# Nanobody design against a Hymenobacter gliding motility-associated C-terminal domain-containing protein

Target sequence: MTFSAPVEVRVEPALAIFIPNIFTPNHDGKNDVFELKLQYPRTFQLQVFNRWGREVFNTSTYGDFWTGSGASEGAYYYLCRYSTDCDPAEQTVKGWISLAP

Starting nanobody, numbered sequentially along the chain: DVQLVESGGGLVQAGGSLRVSCAASGRTSDIDAMGWFRQAPGKEREFVAAIDWKPVNPYYADSVKGRFTISRDSAKNTVYLQMNSLKPEDTAVYYCAAISIYPDKDKDRFKVDFYWGQGTQVTVSS

Co-folded model of the target and the binder:
Amino acid sequence: MTFSAPVEVRVEPALAIFIPNIFTPNHDGKNDVFELKLQYPRTFQLQVFNRWGREVFNTSTYGDFWTGSGASEGAYYYLCRYSTDCDPAEQTVKGWISLAP
Amino acid sequence: DVQLVESGGGLVQAGGSLRVSCAASGRTSDIDAMGWFRQAPGKEREFVAAIDWKPVNPYYADSVKGRFTISRDSAKNTVYLQMNSLKPEDTAVYYCAAISIYPDKDKDRFKVDFYWGQGTQVTVSS
């Protein structure tokens, strides 16, 4: 809501971005990839690291996702930088994602 | 670099509680998150819980949600894991981890370093 008279400008990070916390790349058609969803993406960068700090995935293309192919089950650390048309300032979100059987 | 020292492990009966702690020393100004992993014999280290420092935000594995609570004392660079309603399957070596996030030299990407403690044994008897 960016064109109204002076009202509270809402930045709704939970509505602007969805990040799964687990995925199961077992090819059942459910949660098979680690994919982030953004509303109105402008810029996007995603990095995923294993528990030893090695980068196992990166992309600057919104819509790309990590399949976990060749990766061990367990926890991975993600770091995503993004902006949206409604909030062009770069946001950084980070957290853990579980790769499960 | 960062050094991590765990303490508070031990033997406890099923249904009991235990608190483990991890103190960080060294280049602690570079720490962005701290957390706990565990490793049972013959298994990979699995994530248990973590807490970011900026902003403060806890994360839990599904298997421990509602039973474990992670907290931090930022003045002492220490994290705690309160473990309640313990089960025999919680038996493992619990490792503290710390994470530093810093820009790559080209600034289009970040680097992440992980630091690990030596571990503390938690044994839950049935």

All structures and effects on binding described here come from computation, not from experiment.

## CDR3 and CDR2 beside the target's strands

Problem 1. Is the V112->E variant predicted to be the better binder?

Solution. No, it is predicted to be far worse. The binder's V112, in CDR3, rests against the target's F49, and with glutamate there the complex has no reliable pose. The likely cause is a charge pressed against a nonpolar ring.

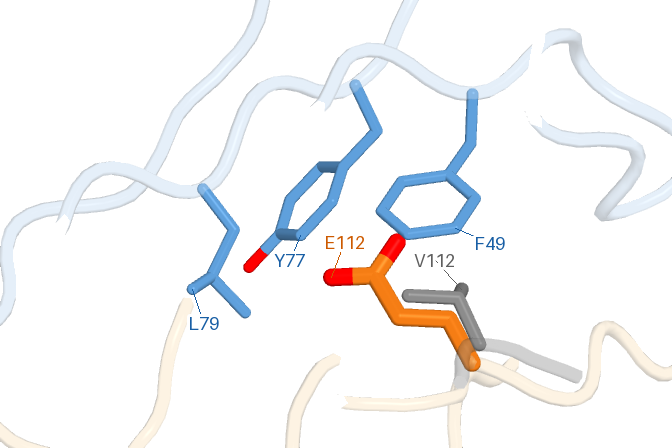
V112->E, overlaid on the earlier pose near target F49, Y77 and L79, with the old side chain gray, the new one orange and target residues blue. In every panel, a dashed line is a polar contact in that particular model; only those that persist from model to model count as bonds in the text.

Problem 2. Describe the change in predicted affinity resulting from V112->L.

Solution. Predicted affinity holds steady, so the starting design remains the best so far. Leucine keeps the contact with target F49 and also reaches Y77. Elsewhere, binder D32 gains a salt bridge to target K94, and binder D52 a hydrogen bond to Y77. A larger nonpolar side chain appears to fit, though the added contacts bring no clear gain.

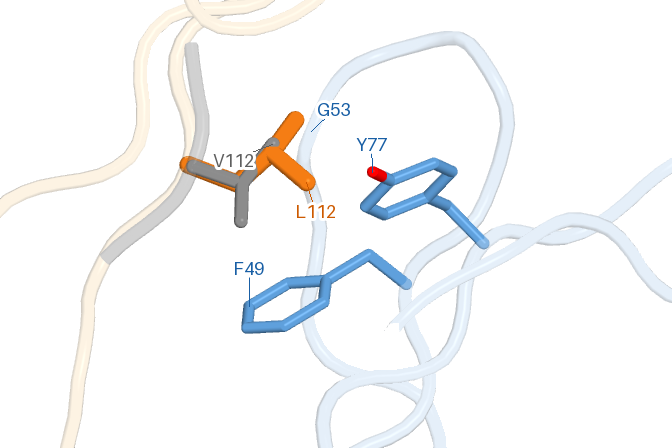
V112->L beside target F49, G53 and Y77.

Problem 3. Would Y59->L be a step backward for this binder?

Solution. No, the prediction is more like standing still, and the swap is not kept. In CDR2, Y59 hydrogen-bonds to the backbone of target K94 and lies against G95. Leucine gives up both and touches target N21 and W96 instead. Either the hydrogen bond matters little or the new packing makes up for it.

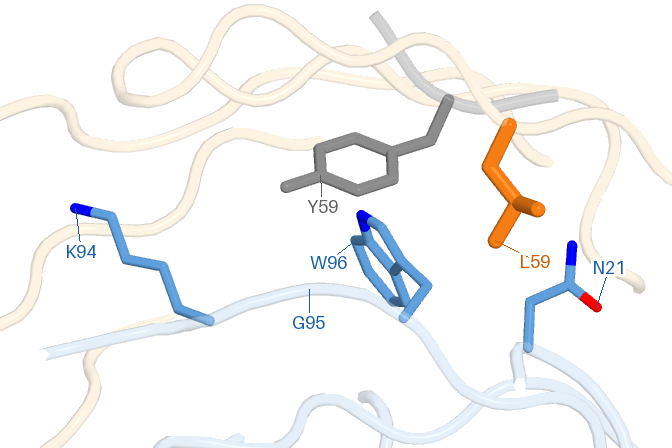
Y59->L with target N21, K94, G95 and W96.

## CDR3 between the target's R51 loop and R81

Problem 4. Is F114->E bad news for binding?

Solution. Yes, predicted binding suffers badly. The binder's F114 nestles among target R51, W52, G53, Y77 and W96, whereas the glutamate variant cannot be placed with confidence. Despite the nearby arginine, this largely aromatic site probably offers too little to repay stripping water from a carboxylate.

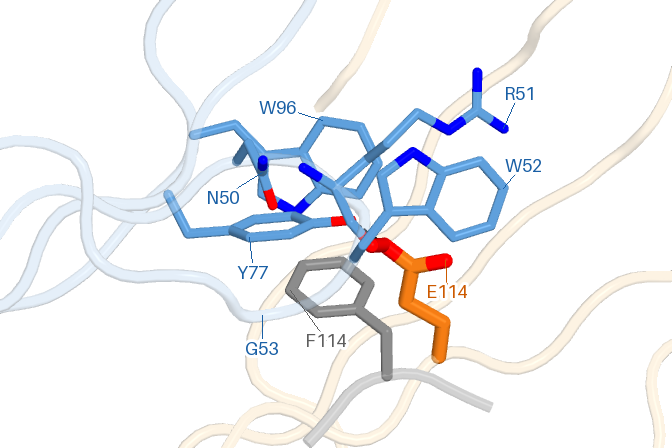
F114->E among target R51, W52, G53, Y77 and W96.

Problem 5. Does F110->L weaken the interaction between the binder and the target?

Solution. No, the modelled interaction is essentially unaffected, and F110 stays. Both residues hydrogen-bond through their backbone to target Q47 and lie against L79 and R81. In the variant, binder V112 also touches L79. Leucine seems to supply enough nonpolar surface to stand in for the ring.

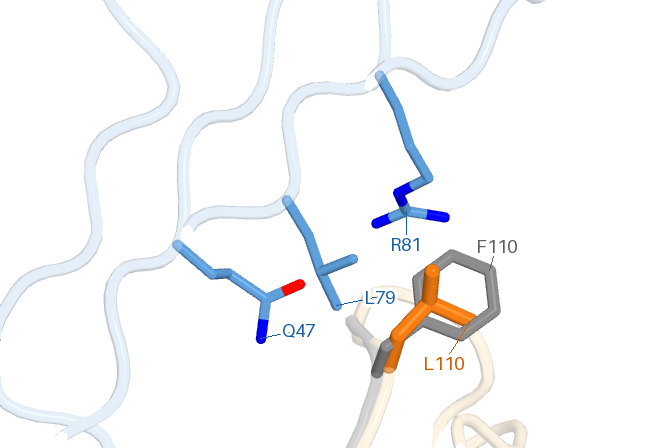
F110->L next to target Q47, L79 and R81.

Problem 6. What happens to affinity for the target when F114->V is introduced?

Solution. Predicted affinity is about unchanged, so the best design so far stays as it is. Of the phenylalanine's partners, valine retains only target W52. Set beside the glutamate result, this suggests that nonpolar character matters more here than size.

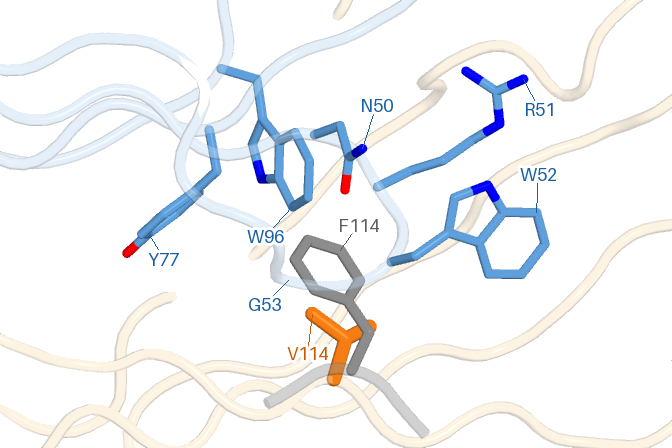
F114->V with target R51, W52, G53, Y77 and W96.

Problem 7. Is the F114->N variant predicted to bind better?

Solution. No, it is predicted to bind worse. The phenylalanine's packing around target W52 gives way to an uncertain pose. Since the small valine is tolerated, polarity is the likelier fault, with the neutral amide costing less than the charged glutamate.

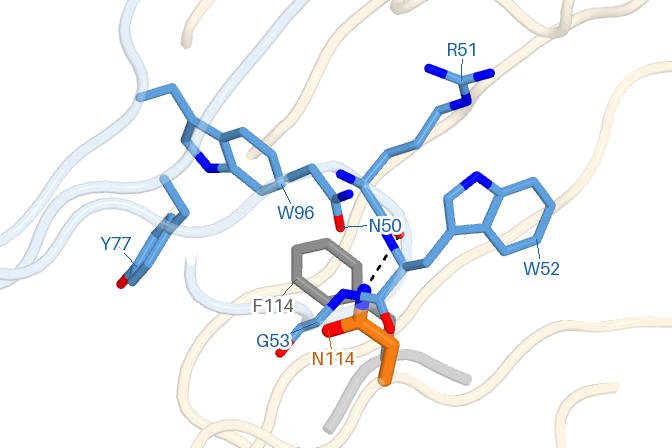
F114->N near target R51, W52, G53, Y77 and W96.

## CDR1 and CDR3 around the target's Y77 and K94

Problem 8. Describe the change in predicted affinity resulting from A33->D/I101->Y/F114->V.

Solution. Predicted affinity rises, and this becomes the best design so far. In CDR1, A33 has no consistent partner, while aspartate meets target Y77. In CDR3, I101 touches target Y77 and L79, while tyrosine lies along L79 and K94. V114 keeps only target R51 and W52.

Binder D52 also gains a salt bridge to K94, although binder A50 loses target W96 and binder Y59 loses its hydrogen bond to K94. F114->V is neutral alone, which points toward the other swaps or the combination, but no single swap can take the credit.

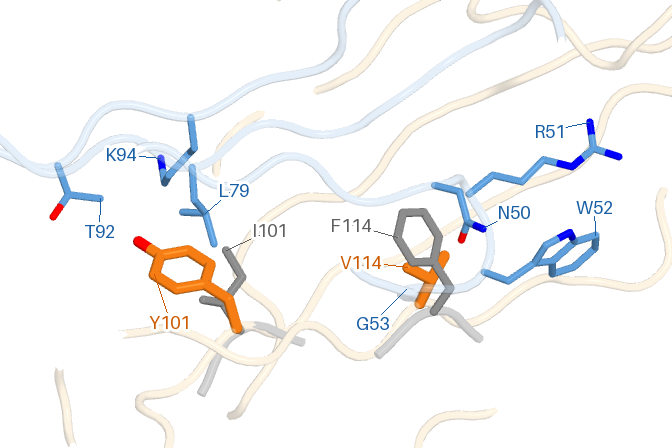
F114->V and I101->Y with target R51, W52, L79, T92 and K94.

## CDR3 near the target's Q47, F49 and R81

Problem 9. Would R109->P set this binder back?

Solution. Yes, predicted binding worsens. The binder's R109 forms a salt bridge with target E55 and touches Q47 and N58, of which proline keeps only Q47. Binder K107 and D108 also lose their backbone hydrogen bonds to target R81. Proline restricts the backbone, so it may be bending this stretch of CDR3 out of position.

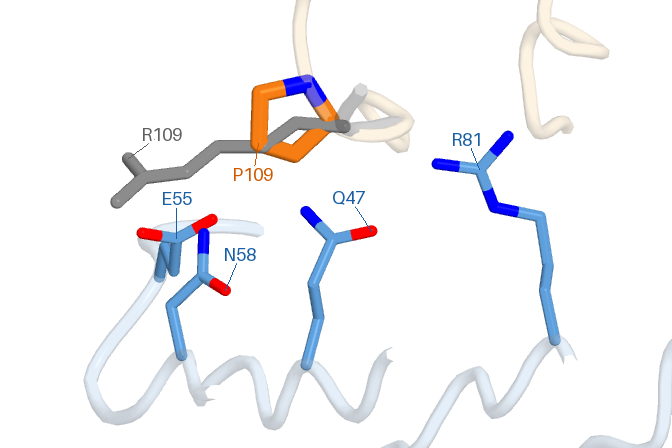
R109->P with target Q47, E55, N58 and R81.

Problem 10. Is R109->T/F110->N/V112->F bad news for binding?

Solution. Yes, predicted binding drops sharply, and no dependable pose emerges. The swaps remove the arginine that pairs with target E55, put a polar amide where F110 covers target L79 and R81, and add bulk beside target F49. This step cannot separate their effects.

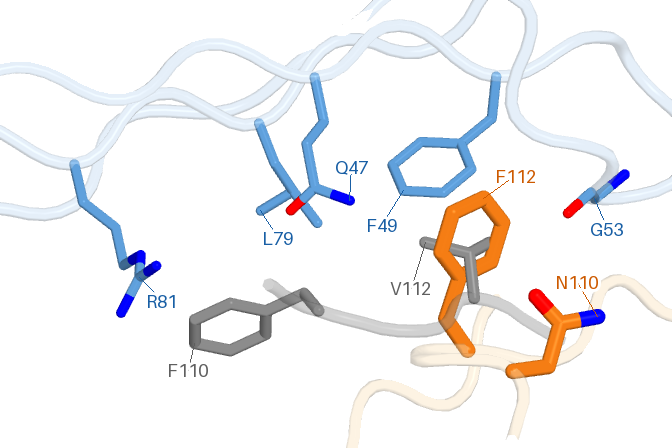
F110->N and V112->F, overlaid on the earlier pose near target Q47, F49, L79 and R81.

Problem 11. Does R109->T alone weaken the interaction?

Solution. No, the predicted interaction is much the same, and R109 stays. Like proline, threonine retains only target Q47, and binder K107 again loses its bond to target R81. The salt bridge to target E55 therefore looks dispensable. This time binder D108 keeps its bond to R81, which supports a backbone explanation for proline. The previous step's loss probably involves F110->N, V112->F or both.

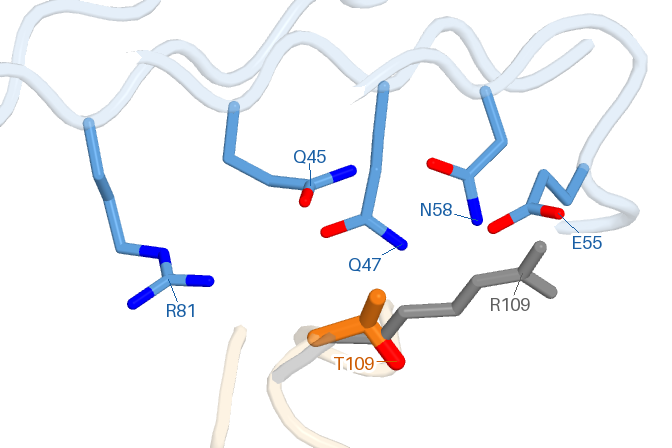
R109->T with target Q47, E55, N58 and R81.

Problem 12. What happens to affinity when V112->L is introduced into the best design so far?

Solution. Predicted affinity rises, and the swap is carried forward. Valine touches only target F49, while leucine spans F49, G53 and Y77. Binder D33 also gains a hydrogen bond to Y77. The same swap is neutral in the starting design, so its value seems to depend on the swaps from step 8, perhaps because D33 and L112 now engage the same tyrosine.

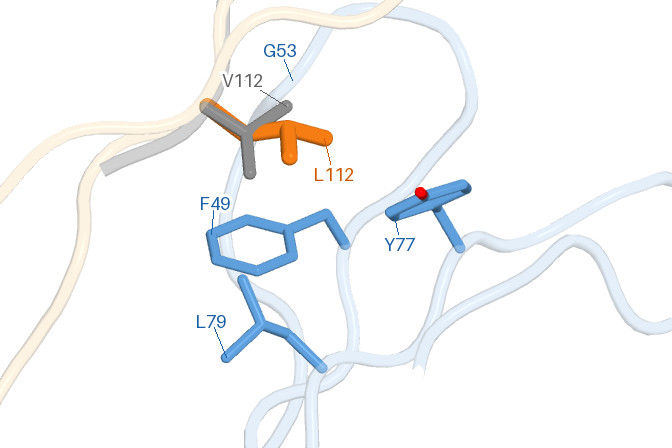
V112->L among target F49, G53, Y77 and L79.

Problem 13. Is the D108->N variant predicted to be the better binder?

Solution. No, it is predicted to be comparable and is not kept. The binder's D108 makes backbone hydrogen bonds to target Q45 and R81, and asparagine preserves the one to R81. With the contacts running through the backbone, the side chain's charge appears to matter little.

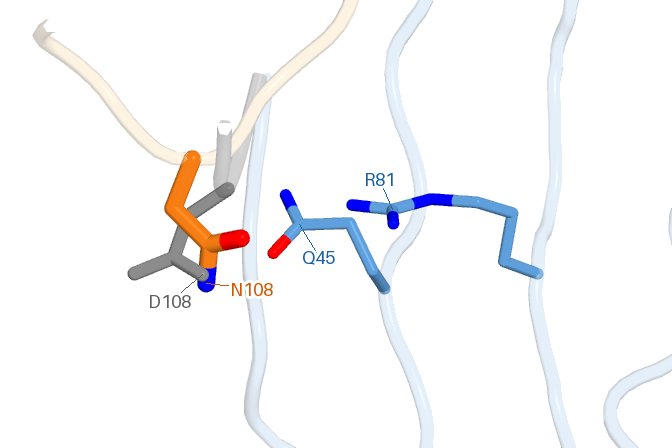
D108->N beside target Q45 and R81.

Problem 14. Describe the change in predicted affinity resulting from L112->N.

Solution. Predicted affinity falls steeply. Leucine sits against target F49, G53 and Y77, but the asparagine variant has no trustworthy pose. The two side chains are similar in size, so, as with glutamate in step 1, polarity is the probable cause.

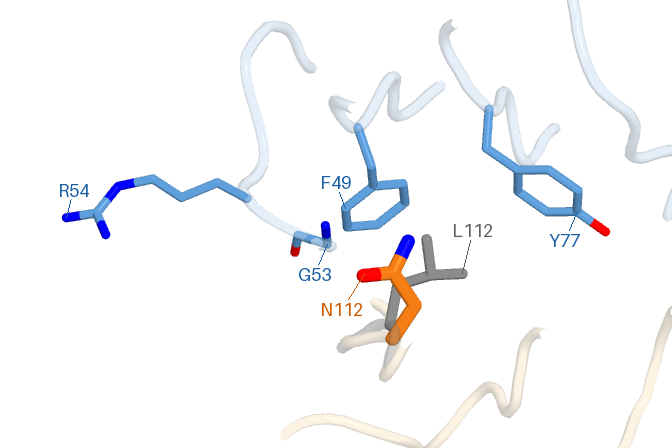
L112->N, overlaid on the earlier pose near target F49, G53 and Y77.

## CDR3 and CDR1 at the target's Y77 and W96

Problem 15. Would I99->F be a step backward?

Solution. No, it is a predicted step forward and becomes the best design so far. Both CDR3 residues contact target Y77 and W96, but a phenyl ring may fit these aromatic neighbors more fully.

The surroundings shift too. Target K94 gains a backbone hydrogen bond from binder D32 and a salt bridge with binder D33, while framework F37 trades target A75 for R51. Binder Y59 loses a hydrogen bond to the W96 backbone, and binder V114 loses R51. The gain may owe something to this resettling as well as to the ring.

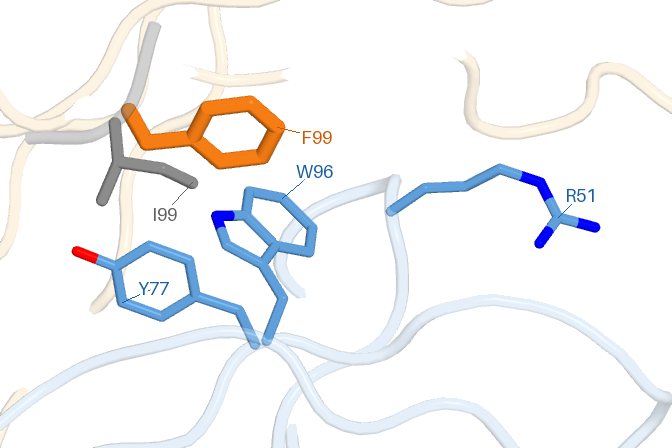
I99->F with target R51, Y77 and W96.

Problem 16. Is D33->E bad news for binding?

Solution. Yes, predicted binding suffers. Glutamate keeps the packing and hydrogen bond with target Y77 and adds a hydrogen bond to W96, but loses the salt bridge to K94. Binder D32 also loses its backbone bond to K94, and binder Y101 and F110 lose target T92. The charge is unchanged, so the extra length probably spoils the geometry.

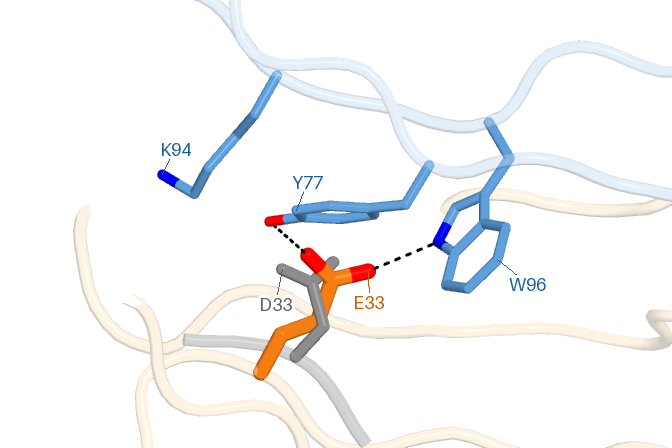
D33->E with target Y77, K94 and W96.

Problem 17. Does D33->W/F99->P/L112->N weaken the interaction?

Solution. Yes, the predicted interaction is far weaker, and the pose is unresolved. The swaps remove the acid that binds target Y77 and K94, the ring against Y77 and W96, and the leucine beside F49. L112->N causes a large loss by itself in step 14, so the other swaps cannot be judged here.

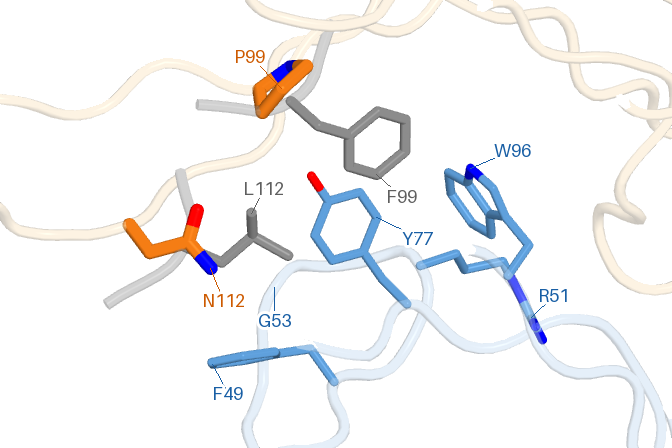
L112->N and F99->P, overlaid on the earlier pose near target F49, Y77 and W96.

## What the target wants from a binder

The best design overall comes from step 15 and carries A33->D/I99->F/I101->Y/V112->L/F114->V. It is predicted to bind far better than the starting design, and its interface is modelled with confidence.

Final sequence: DVQLVESGGGLVQAGGSLRVSCAASGRTSDIDDMGWFRQAPGKEREFVAAIDWKPVNPYYADSVKGRFTISRDSAKNTVYLQMNSLKPEDTAVYYCAAFSYYPDKDKDRFKLDVYWGQGTQVTVSS

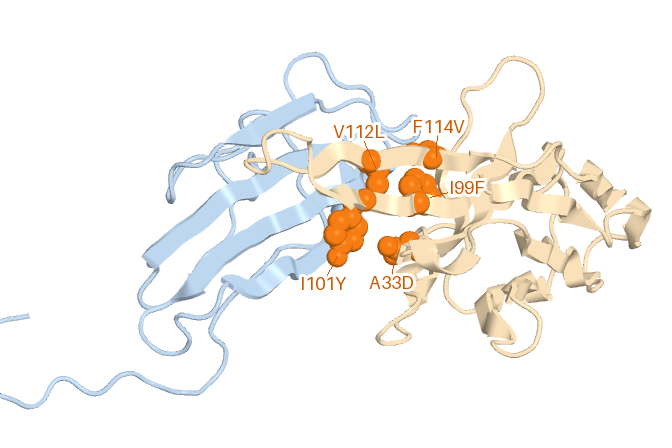
The final complex, with the target pale blue, the binder pale orange and the side chains that differ from the start shown as orange spheres.

The predictions favor nonpolar CDR3 side chains over the target's aromatic residues: phenylalanine at binder position 99 against Y77 and W96, leucine at 112 against F49 and Y77, and valine or phenylalanine at 114 against W52. Phenylalanine or leucine serves at 110, over target L79 and R81.

Around target K94, the favored design has a short acid at binder position 33, a further salt bridge from D52, and packing from Y101, although Y101 is never tested alone. The framework's F37, F47 and W116 add packing on target W96, R51 and W52, and its E44 pairs with R51, but these positions are not varied.

Binder positions 59, 108 and 109 each tolerate a swap with little predicted change. The predictions argue against polar or charged side chains at 112 and 114, proline at 109, and lengthening the acid at 33.